User: Which surface of this ArsR family transcriptional regulator from Bradyrhizobium does the 69-residue minibinder cover?

Target: METERPLETIRQDIGRHEKRKPLFNQYHRQMLDPLRDRDWVSSSKLPDHPGTTLALLRNGWMERRSTGEGVEYRMTEAGLTELSRPR

Starting binder: KKFAKAFLGKLSKKLKKKVLDFVDYIEENEGDMSEEEIEEQLDLFLEITPDLKKYKPEIEAFIKSVYSA

The predicted pose of the binder on its target:
């Protein structure tokens, strides 16, 4: 009862919480919509939401690069896949 | 802790919200992050939000009160 690892991967037991899959939500969509062309876009042209930015980067849906003028972001193929799913 | 509350009072409402959003992000992922990864995320957060760089020690202390090390 409890003594097992919190994230035991027994399919039946954790089917409801199995796959702590990142939840792709409306805030992720708002940030990725301007990135649909898959081009690098200045951070100044995107919503100013650091937590969302970090989540997108960590989940592999967005990537970041530094330039001489600042930071740019681009949506990854995985991000486009998530953005393309039916709502 | 008491330390976290004091420094939040020094921040504008906009910056305070960004710190709280970042801490929420860390809490949501704490089970999947090593201490080393959390530190990397903090550094990235500060690059994204440069006005908060001078508060790195305070934000670090806030995070430590949240994650089990």
């Amino acid at each position: 009862m409890e003594t097992e690892r919190p994230l035991e991967t027994i399919r039946q037991d954790i089917g409801r919480h199995e796959k702590r899959k990142p939840l792709f939500n409306q805030y992720h969509r708002q940030m990725l919509d301007p990135l649909r062309d898959r081009d690098w876009v200045s951070s100044s042209k995107l919503p100013d939401h650091p937590g969302t930015t970090l989540a997108l980067l960590r989940n592999g849906w967005m990537e970041r690069r530094s330039t001489g003028e600042g930071v740019e972001y681009r949506m990854t193929e995985a991000g486009l896949t998530e953005l393309s799913r039916p709502r | 802790k008491k330390f976290a509350k004091a420094f939040l009072g020094k921040l504008s409402k906009k910056l305070k919200k960004k710190v709280l959003d970042f801490v929420d992000y860390i809490e949501e992922n704490e089970g999947d992050m090593s201490e080393e990864e959390i530190e990397e995320q903090l550094d990235l957060f500060l690059e994204i939000t440069p006005d908060l760089k001078k508060y790195k020690p305070e934000i670090e202390a806030f995070i430590k009160s949240v994650y089990s090390a």

Model: It covers the target helix carrying Pro50, Thr53, Leu54, Ala55 and Arg58, plus Asp48 in a loop and Arg64 on a strand. All structures and outcomes here are computed; no binder was made or measured.

User: The starting design is our first incumbent. In its helix 3, Glu37 pairs with target Arg58, while Leu44 and Ile48 touch target Leu54. What does Glu37→Arg/Leu44→Arg/Ile48→Arg do to binding?

Model: It greatly weakens predicted binding, leaving no reliable pose. The added arginines probably sacrifice nonpolar packing and repel the target's own.

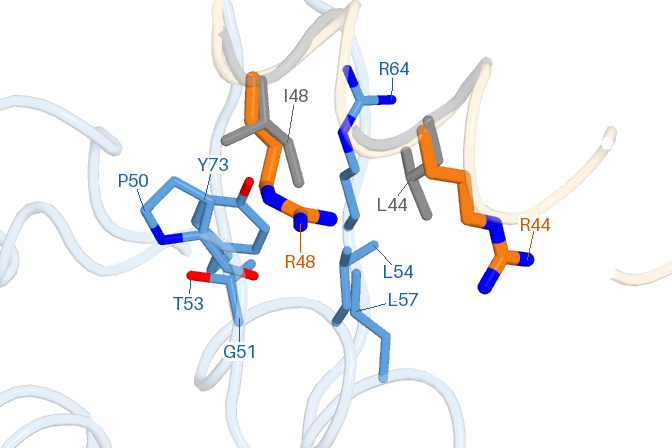
Ile48→Arg/Leu44→Arg overlaid on the earlier pose, with old side chains gray, new ones orange, and target residues, including Leu54 and Arg64, blue. These views use one predicted model apiece and draw its polar contacts as dashes; the description keeps to bonds found in a majority of the models.

User: Binder Tyr25 hydrogen-bonds to target Leu54's backbone, Glu47 pairs with target Arg64, and Ile48 touches target Pro50, Thr53 and Leu54. Does Tyr25→Ser/Glu47→Leu/Ile48→Asp outperform the incumbent?

Model: No, it is predicted to underperform badly. No convincing complex forms, perhaps because serine covers less surface and aspartate resists burial.

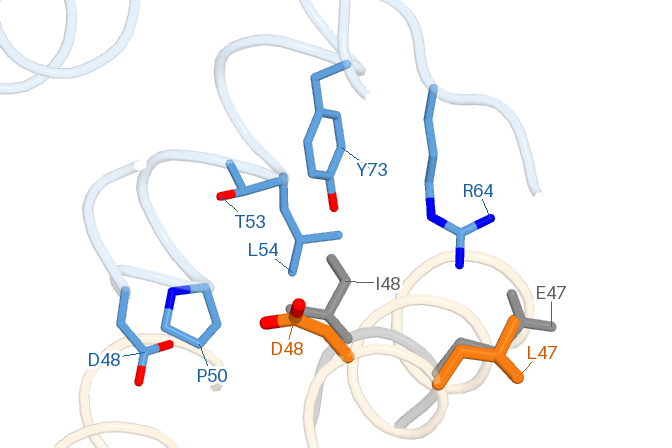
Ile48→Asp/Glu47→Leu overlaid on the earlier pose, near target Leu54 and Arg64.

User: Binder Lys18 and Glu37 pair with target Asp48 and Arg58 respectively, and binder Phe45 covers target Pro50 and Leu54. Does Lys18→Tyr/Glu37→Leu/Phe45→Tyr improve binding?

Model: No, predicted binding stays about the same, so the incumbent remains. Both salt bridges disappear, but the pose shifts and Tyr18 hydrogen-bonds to target Asp48, possibly compensating.

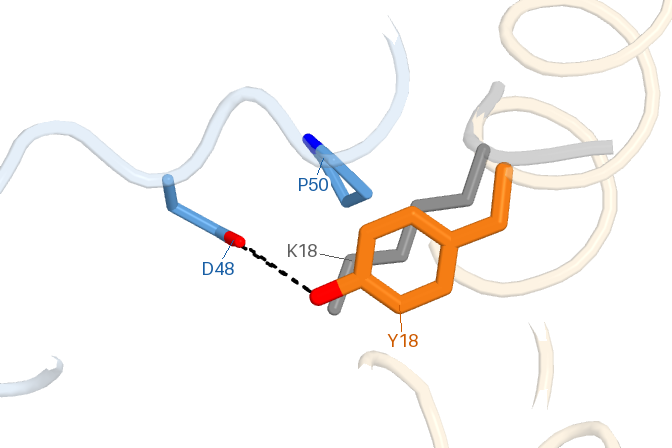
Lys18→Tyr in the new pose, beside target Asp48 and Pro50.

User: In the binder's loops, Asp32's backbone hydrogen-bonds to target Arg58, and Thr49 grazes target Pro50. Is Asp32→Trp/Thr49→Val stronger or weaker than the incumbent?

Model: Weaker, by prediction. Neither new residue keeps a steady contact, and a looser hold on target Arg58 may be the cost.

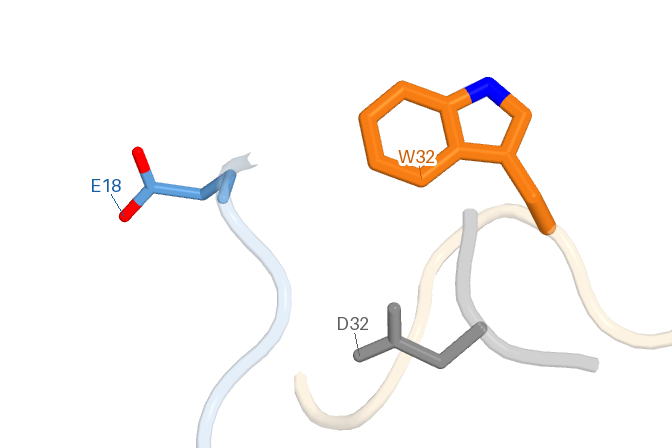
Asp32→Trp in the new pose, with target Glu18.

User: Binder Asn29 hydrogen-bonds to target Arg58, while Phe45 and Ile48 cover target Pro50 and Leu54. How does Asn29→Trp/Phe45→Ile/Ile48→Met affect binding?

Model: It weakens modelled binding. Ile45 and Met48 keep the same partners, and Trp29 reaches target Lys19 and Pro22, but that may not repay the lost hydrogen bond.

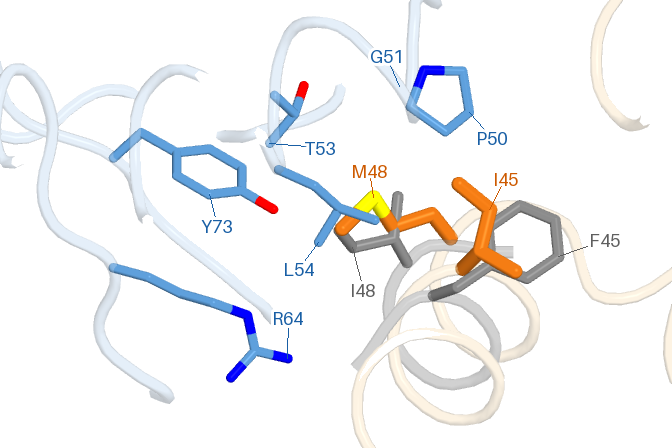
Ile48→Met/Phe45→Ile against target Pro50, Thr53 and Leu54.

User: Binder Leu44 touches target Leu54 and Arg64, and Glu47 pairs with that arginine. Does Leu44→Asn/Glu47→Pro beat the incumbent?

Model: No, it is expected to bind worse. Asn44 hydrogen-bonds to target Arg64, but the salt bridge and some Leu54 coverage vanish. Proline may also strain helix 3.

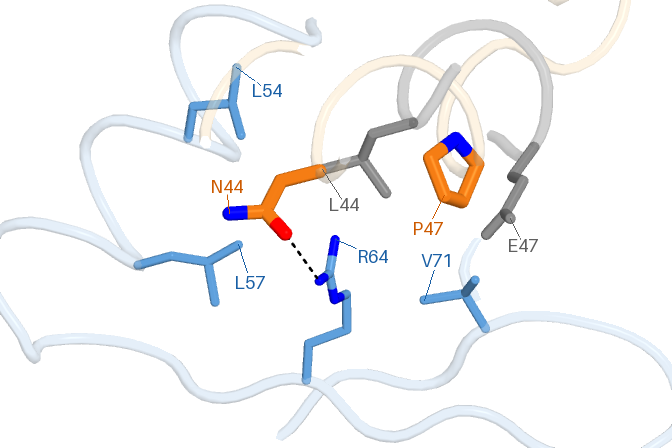
Leu44→Asn/Glu47→Pro near target Leu54, Arg64 and Val71.

User: Binder Tyr25 and Ile48 rest against target Leu54, and Asp32's backbone holds target Arg58. Does Tyr25→Lys/Asp32→Ile/Ile48→Asn help binding?

Model: No, predicted binding falls steeply, with no dependable pose. Lysine and asparagine are probably poor partners for a leucine.

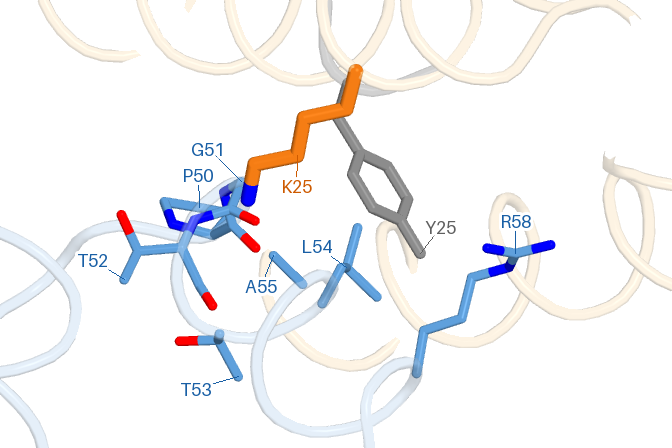
Tyr25→Lys overlaid on the earlier pose, near target Leu54 and Ala55.

User: Binder Lys14 grazes target Asp48, Gln41 brushes target Leu54, and Phe62 in helix 4 has no steady target contact. Is Lys14→Arg/Gln41→Thr/Phe62→Ile stronger or weaker?

Model: Far weaker in the prediction, and its placement is uncertain. Such light contacts don't explain this; the binder's own fold may suffer.

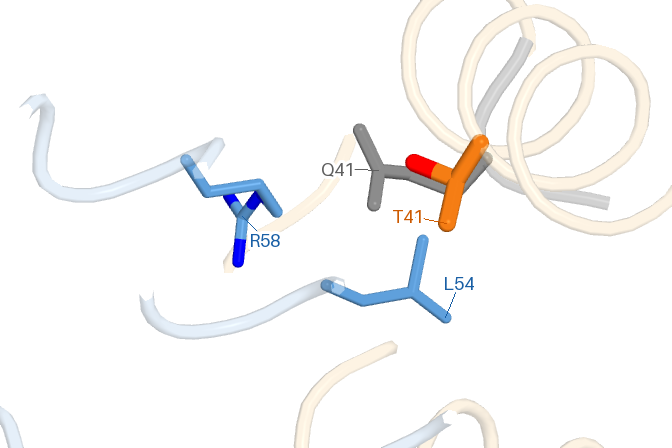
Gln41→Thr near target Leu54 and Arg58.

User: Binder Asp21 in helix 2 has no steady target partner, and Thr49 skims target Pro50. What does Asp21→Ser/Thr49→Val do?

Model: It strengthens predicted binding and becomes the incumbent. Ser21 hydrogen-bonds to target Gly51's backbone, and Val49 replaces binder Ile48 against target Pro50. A small polar group plausibly suits the exposed glycine, and valine the proline ring, though no trial isolates either.

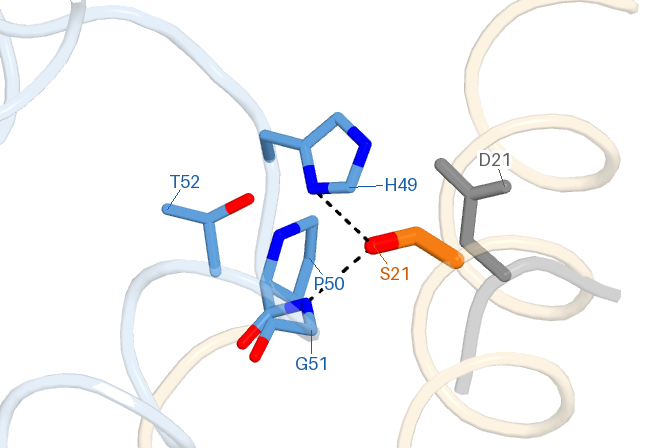
Asp21→Ser beside target Pro50 and Gly51.

User: Binder Lys5 in helix 1 and loop residue Glu30 lack steady target contacts, while Lys14 grazes target Asp48. Does Lys5→Arg/Lys14→Arg/Glu30→Ala outperform the incumbent?

Model: Yes, it is predicted to bind better, and all three carry forward. None steadily touches the target, and binder Asn29 loses its hydrogen bond to target Arg58, so contacts leave the gain unexplained.

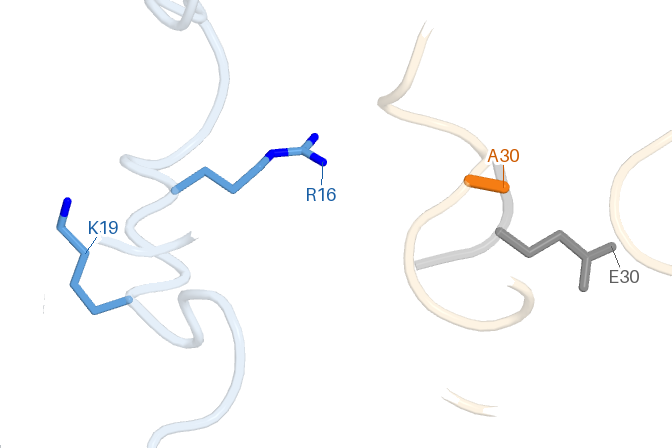
Glu30→Ala with target Arg16 and Lys19.

User: Binder Tyr25 now lies against target Leu54 and Ala55, with Phe45 and Val49 on target Pro50. Does Tyr25→Phe/Phe45→Leu/Val49→Ile bind better?

Model: No, modelled binding drops. Phe25 additionally reaches target Gly51 and Arg58, but Leu45 makes only glancing contact, and binder Ile48 leaves target Thr53 and Leu54. Looser packing along helix 3 may be responsible.

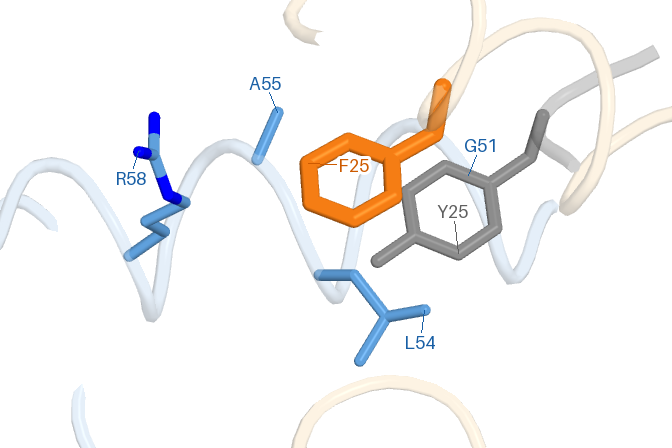
Tyr25→Phe beside target Gly51, Leu54, Ala55 and Arg58.

User: Binder Asn29 brushes target Arg58, and Met33 leans on it. Is Asn29→Asp/Met33→Glu stronger or weaker?

Model: Much weaker, as computed. Glu33 forms a salt bridge with that arginine, but binder Asp32 and Glu37 lose their bonds to it. The crowded acids probably compete.

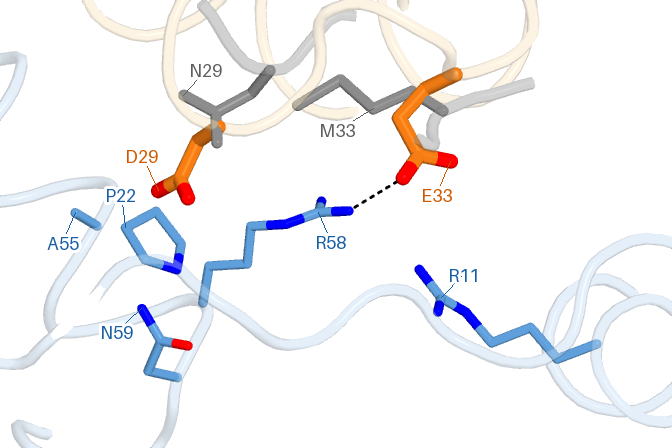
Met33→Glu/Asn29→Asp in the new pose, near target Ala55 and Arg58.

User: Binder Ile48 touches target Thr53 and Leu54, and Val49 touches target Pro50. What happens with Ile48→Tyr/Val49→Ile?

Model: Predicted binding weakens sharply, and no trustworthy pose emerges. The larger side chains may not fit.

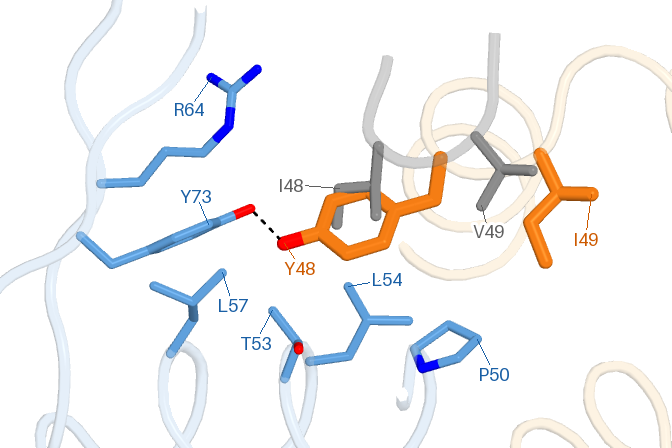
Ile48→Tyr/Val49→Ile near target Pro50, Thr53 and Leu54.

User: Binder Ser21 bonds to target Gly51's backbone, and Leu44 meets target Leu54 and Arg64. Does Ser21→Thr/Leu44→Phe surpass the incumbent?

Model: No, its expected binding is far worse, without a credible pose. Extra bulk at either position could hold the helices off the target.

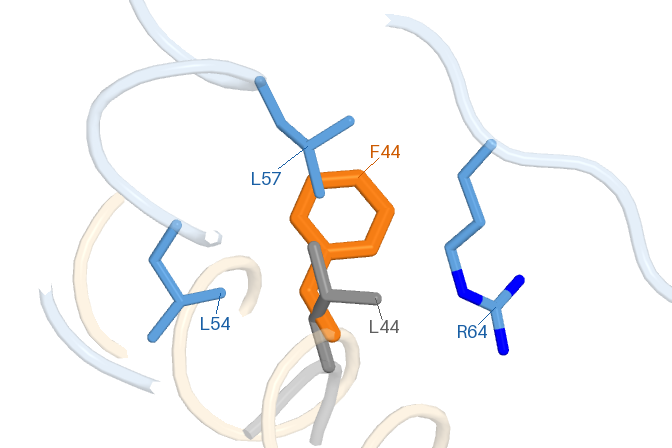
Leu44→Phe near target Leu54, Leu57 and Arg64.

User: Binder Asp32 holds target Arg58, Gln41 skims target Leu54, and Ile48 sits against that leucine. Does Asp32→Glu/Gln41→Leu/Ile48→Lys raise affinity?

Model: No, predicted affinity plunges, and the binder cannot be placed reliably. Lysine probably fares poorly on a nonpolar patch near target Arg64.

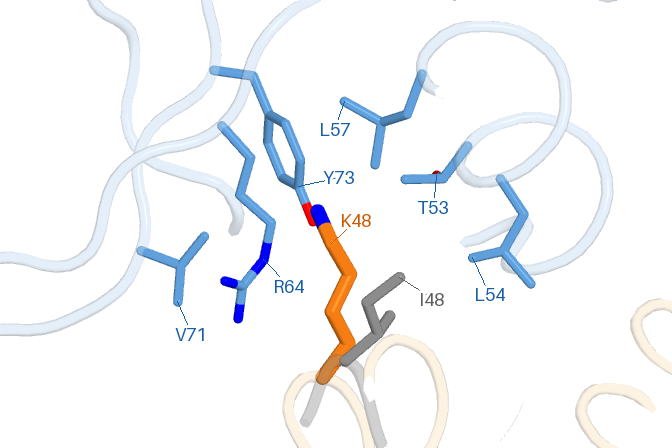
Ile48→Lys overlaid on the earlier pose, near target Thr53, Leu54 and Arg64.

User: Binder Tyr25 covers target Leu54 and Ala55, while Ile38 in helix 3 and Ser68 in helix 4 lack steady target contacts. Is Tyr25→Phe/Ile38→Leu/Ser68→Asn stronger or weaker?

Model: Stronger, by prediction, and it becomes the incumbent. Phe25 keeps those contacts and reaches target Arg58, which gains a hydrogen bond with binder Asn29 and a salt bridge with binder Asp32. Dropping the hydroxyl may help the arginine settle, but Phe25 also appeared in a losing trial, so it cannot take sole credit.

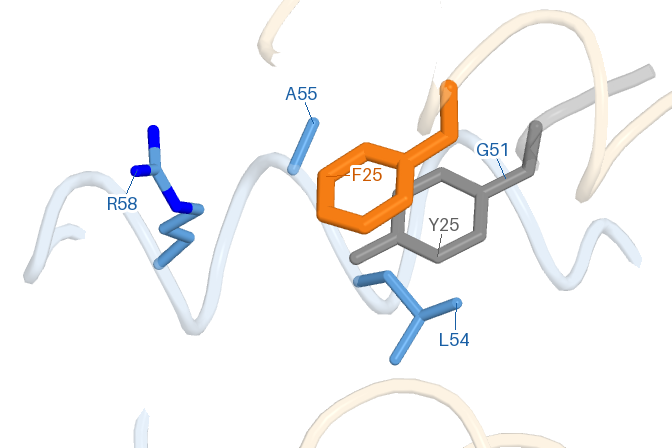
Tyr25→Phe with target Leu54, Ala55 and Arg58.

User: Binder Met33 touches target Arg58, Phe45 covers target Pro50 and Leu54, and Glu47 now only grazes target Arg64. What does Met33→Ser/Phe45→Tyr/Glu47→Ala do?

Model: It severely weakens modelled binding, leaving the pose unresolved. Tyr45 was tolerated in an earlier combination, so shortening the other side chains may matter more.

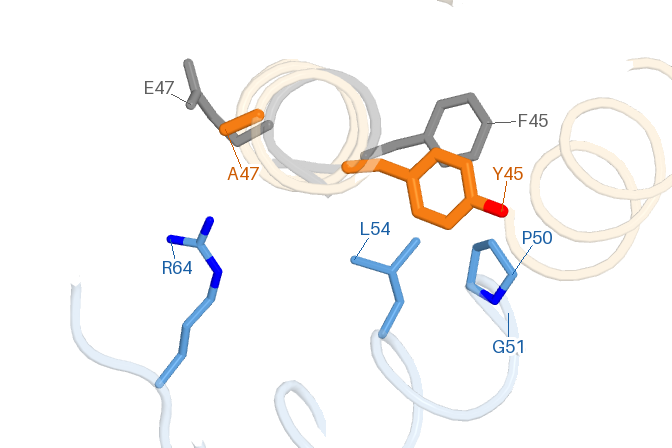
Phe45→Tyr/Glu47→Ala overlaid on the earlier pose, near target Pro50, Leu54 and Arg64.

User: Binder Ser21 bonds to target Gly51, Asp32 grips target Arg58, and Leu44 contacts target Leu54 and Arg64. Does Ser21→Val/Asp32→Leu/Leu44→Ile outperform the incumbent?

Model: No, predicted binding is far poorer, with no clear pose. Removing the hydroxyl and carboxylate probably costs polar anchors.

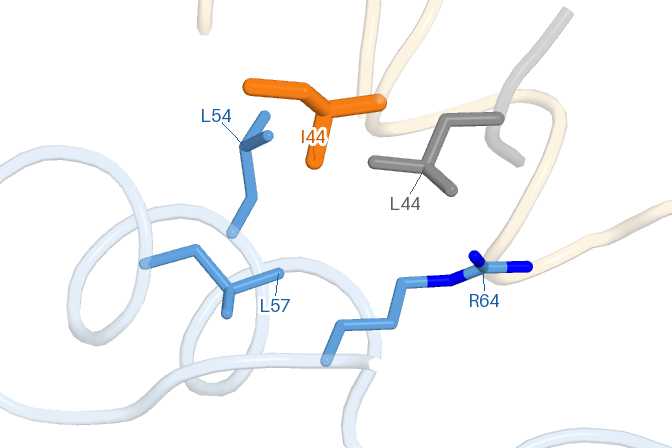
Leu44→Ile near target Leu54, Leu57 and Arg64.

User: Which design is best overall?

Model: The incumbent, carrying Lys5→Arg/Lys14→Arg/Asp21→Ser/Tyr25→Phe/Glu30→Ala/Ile38→Leu/Thr49→Val/Ser68→Asn, is predicted to bind far better than the start.

Final binder: KKFARAFLGKLSKRLKKKVLSFVDFIEENAGDMSEEELEEQLDLFLEIVPDLKKYKPEIEAFIKSVYNA

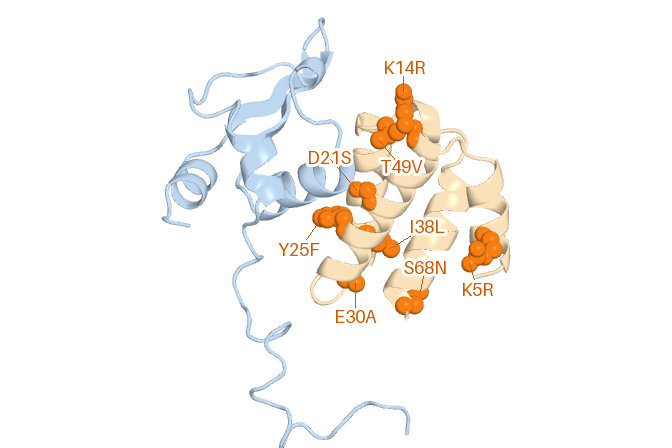
The final complex, with the target pale blue, the binder pale orange and substituted side chains as orange spheres.

User: What does this target want from a binder?

Model: The predictions favor closely fitted nonpolar coverage around target Pro50 and Leu54, supplied by binder Phe22, Phe25, Leu44, Phe45, Ile48 and Val49. At the rim, they favor small, polar Ser21 at target Gly51, and binder Asn29, Asp32, Met33 and Glu37 around target Arg58. Binder Lys18 pairs with target Asp48 but appears more replaceable.

They disfavor charged or bulkier residues at binder positions 44 and 48, hydrophobic replacements for binder Asp32, and extra acids crowding target Arg58. Because every trial combines substitutions, these preferences remain inferences.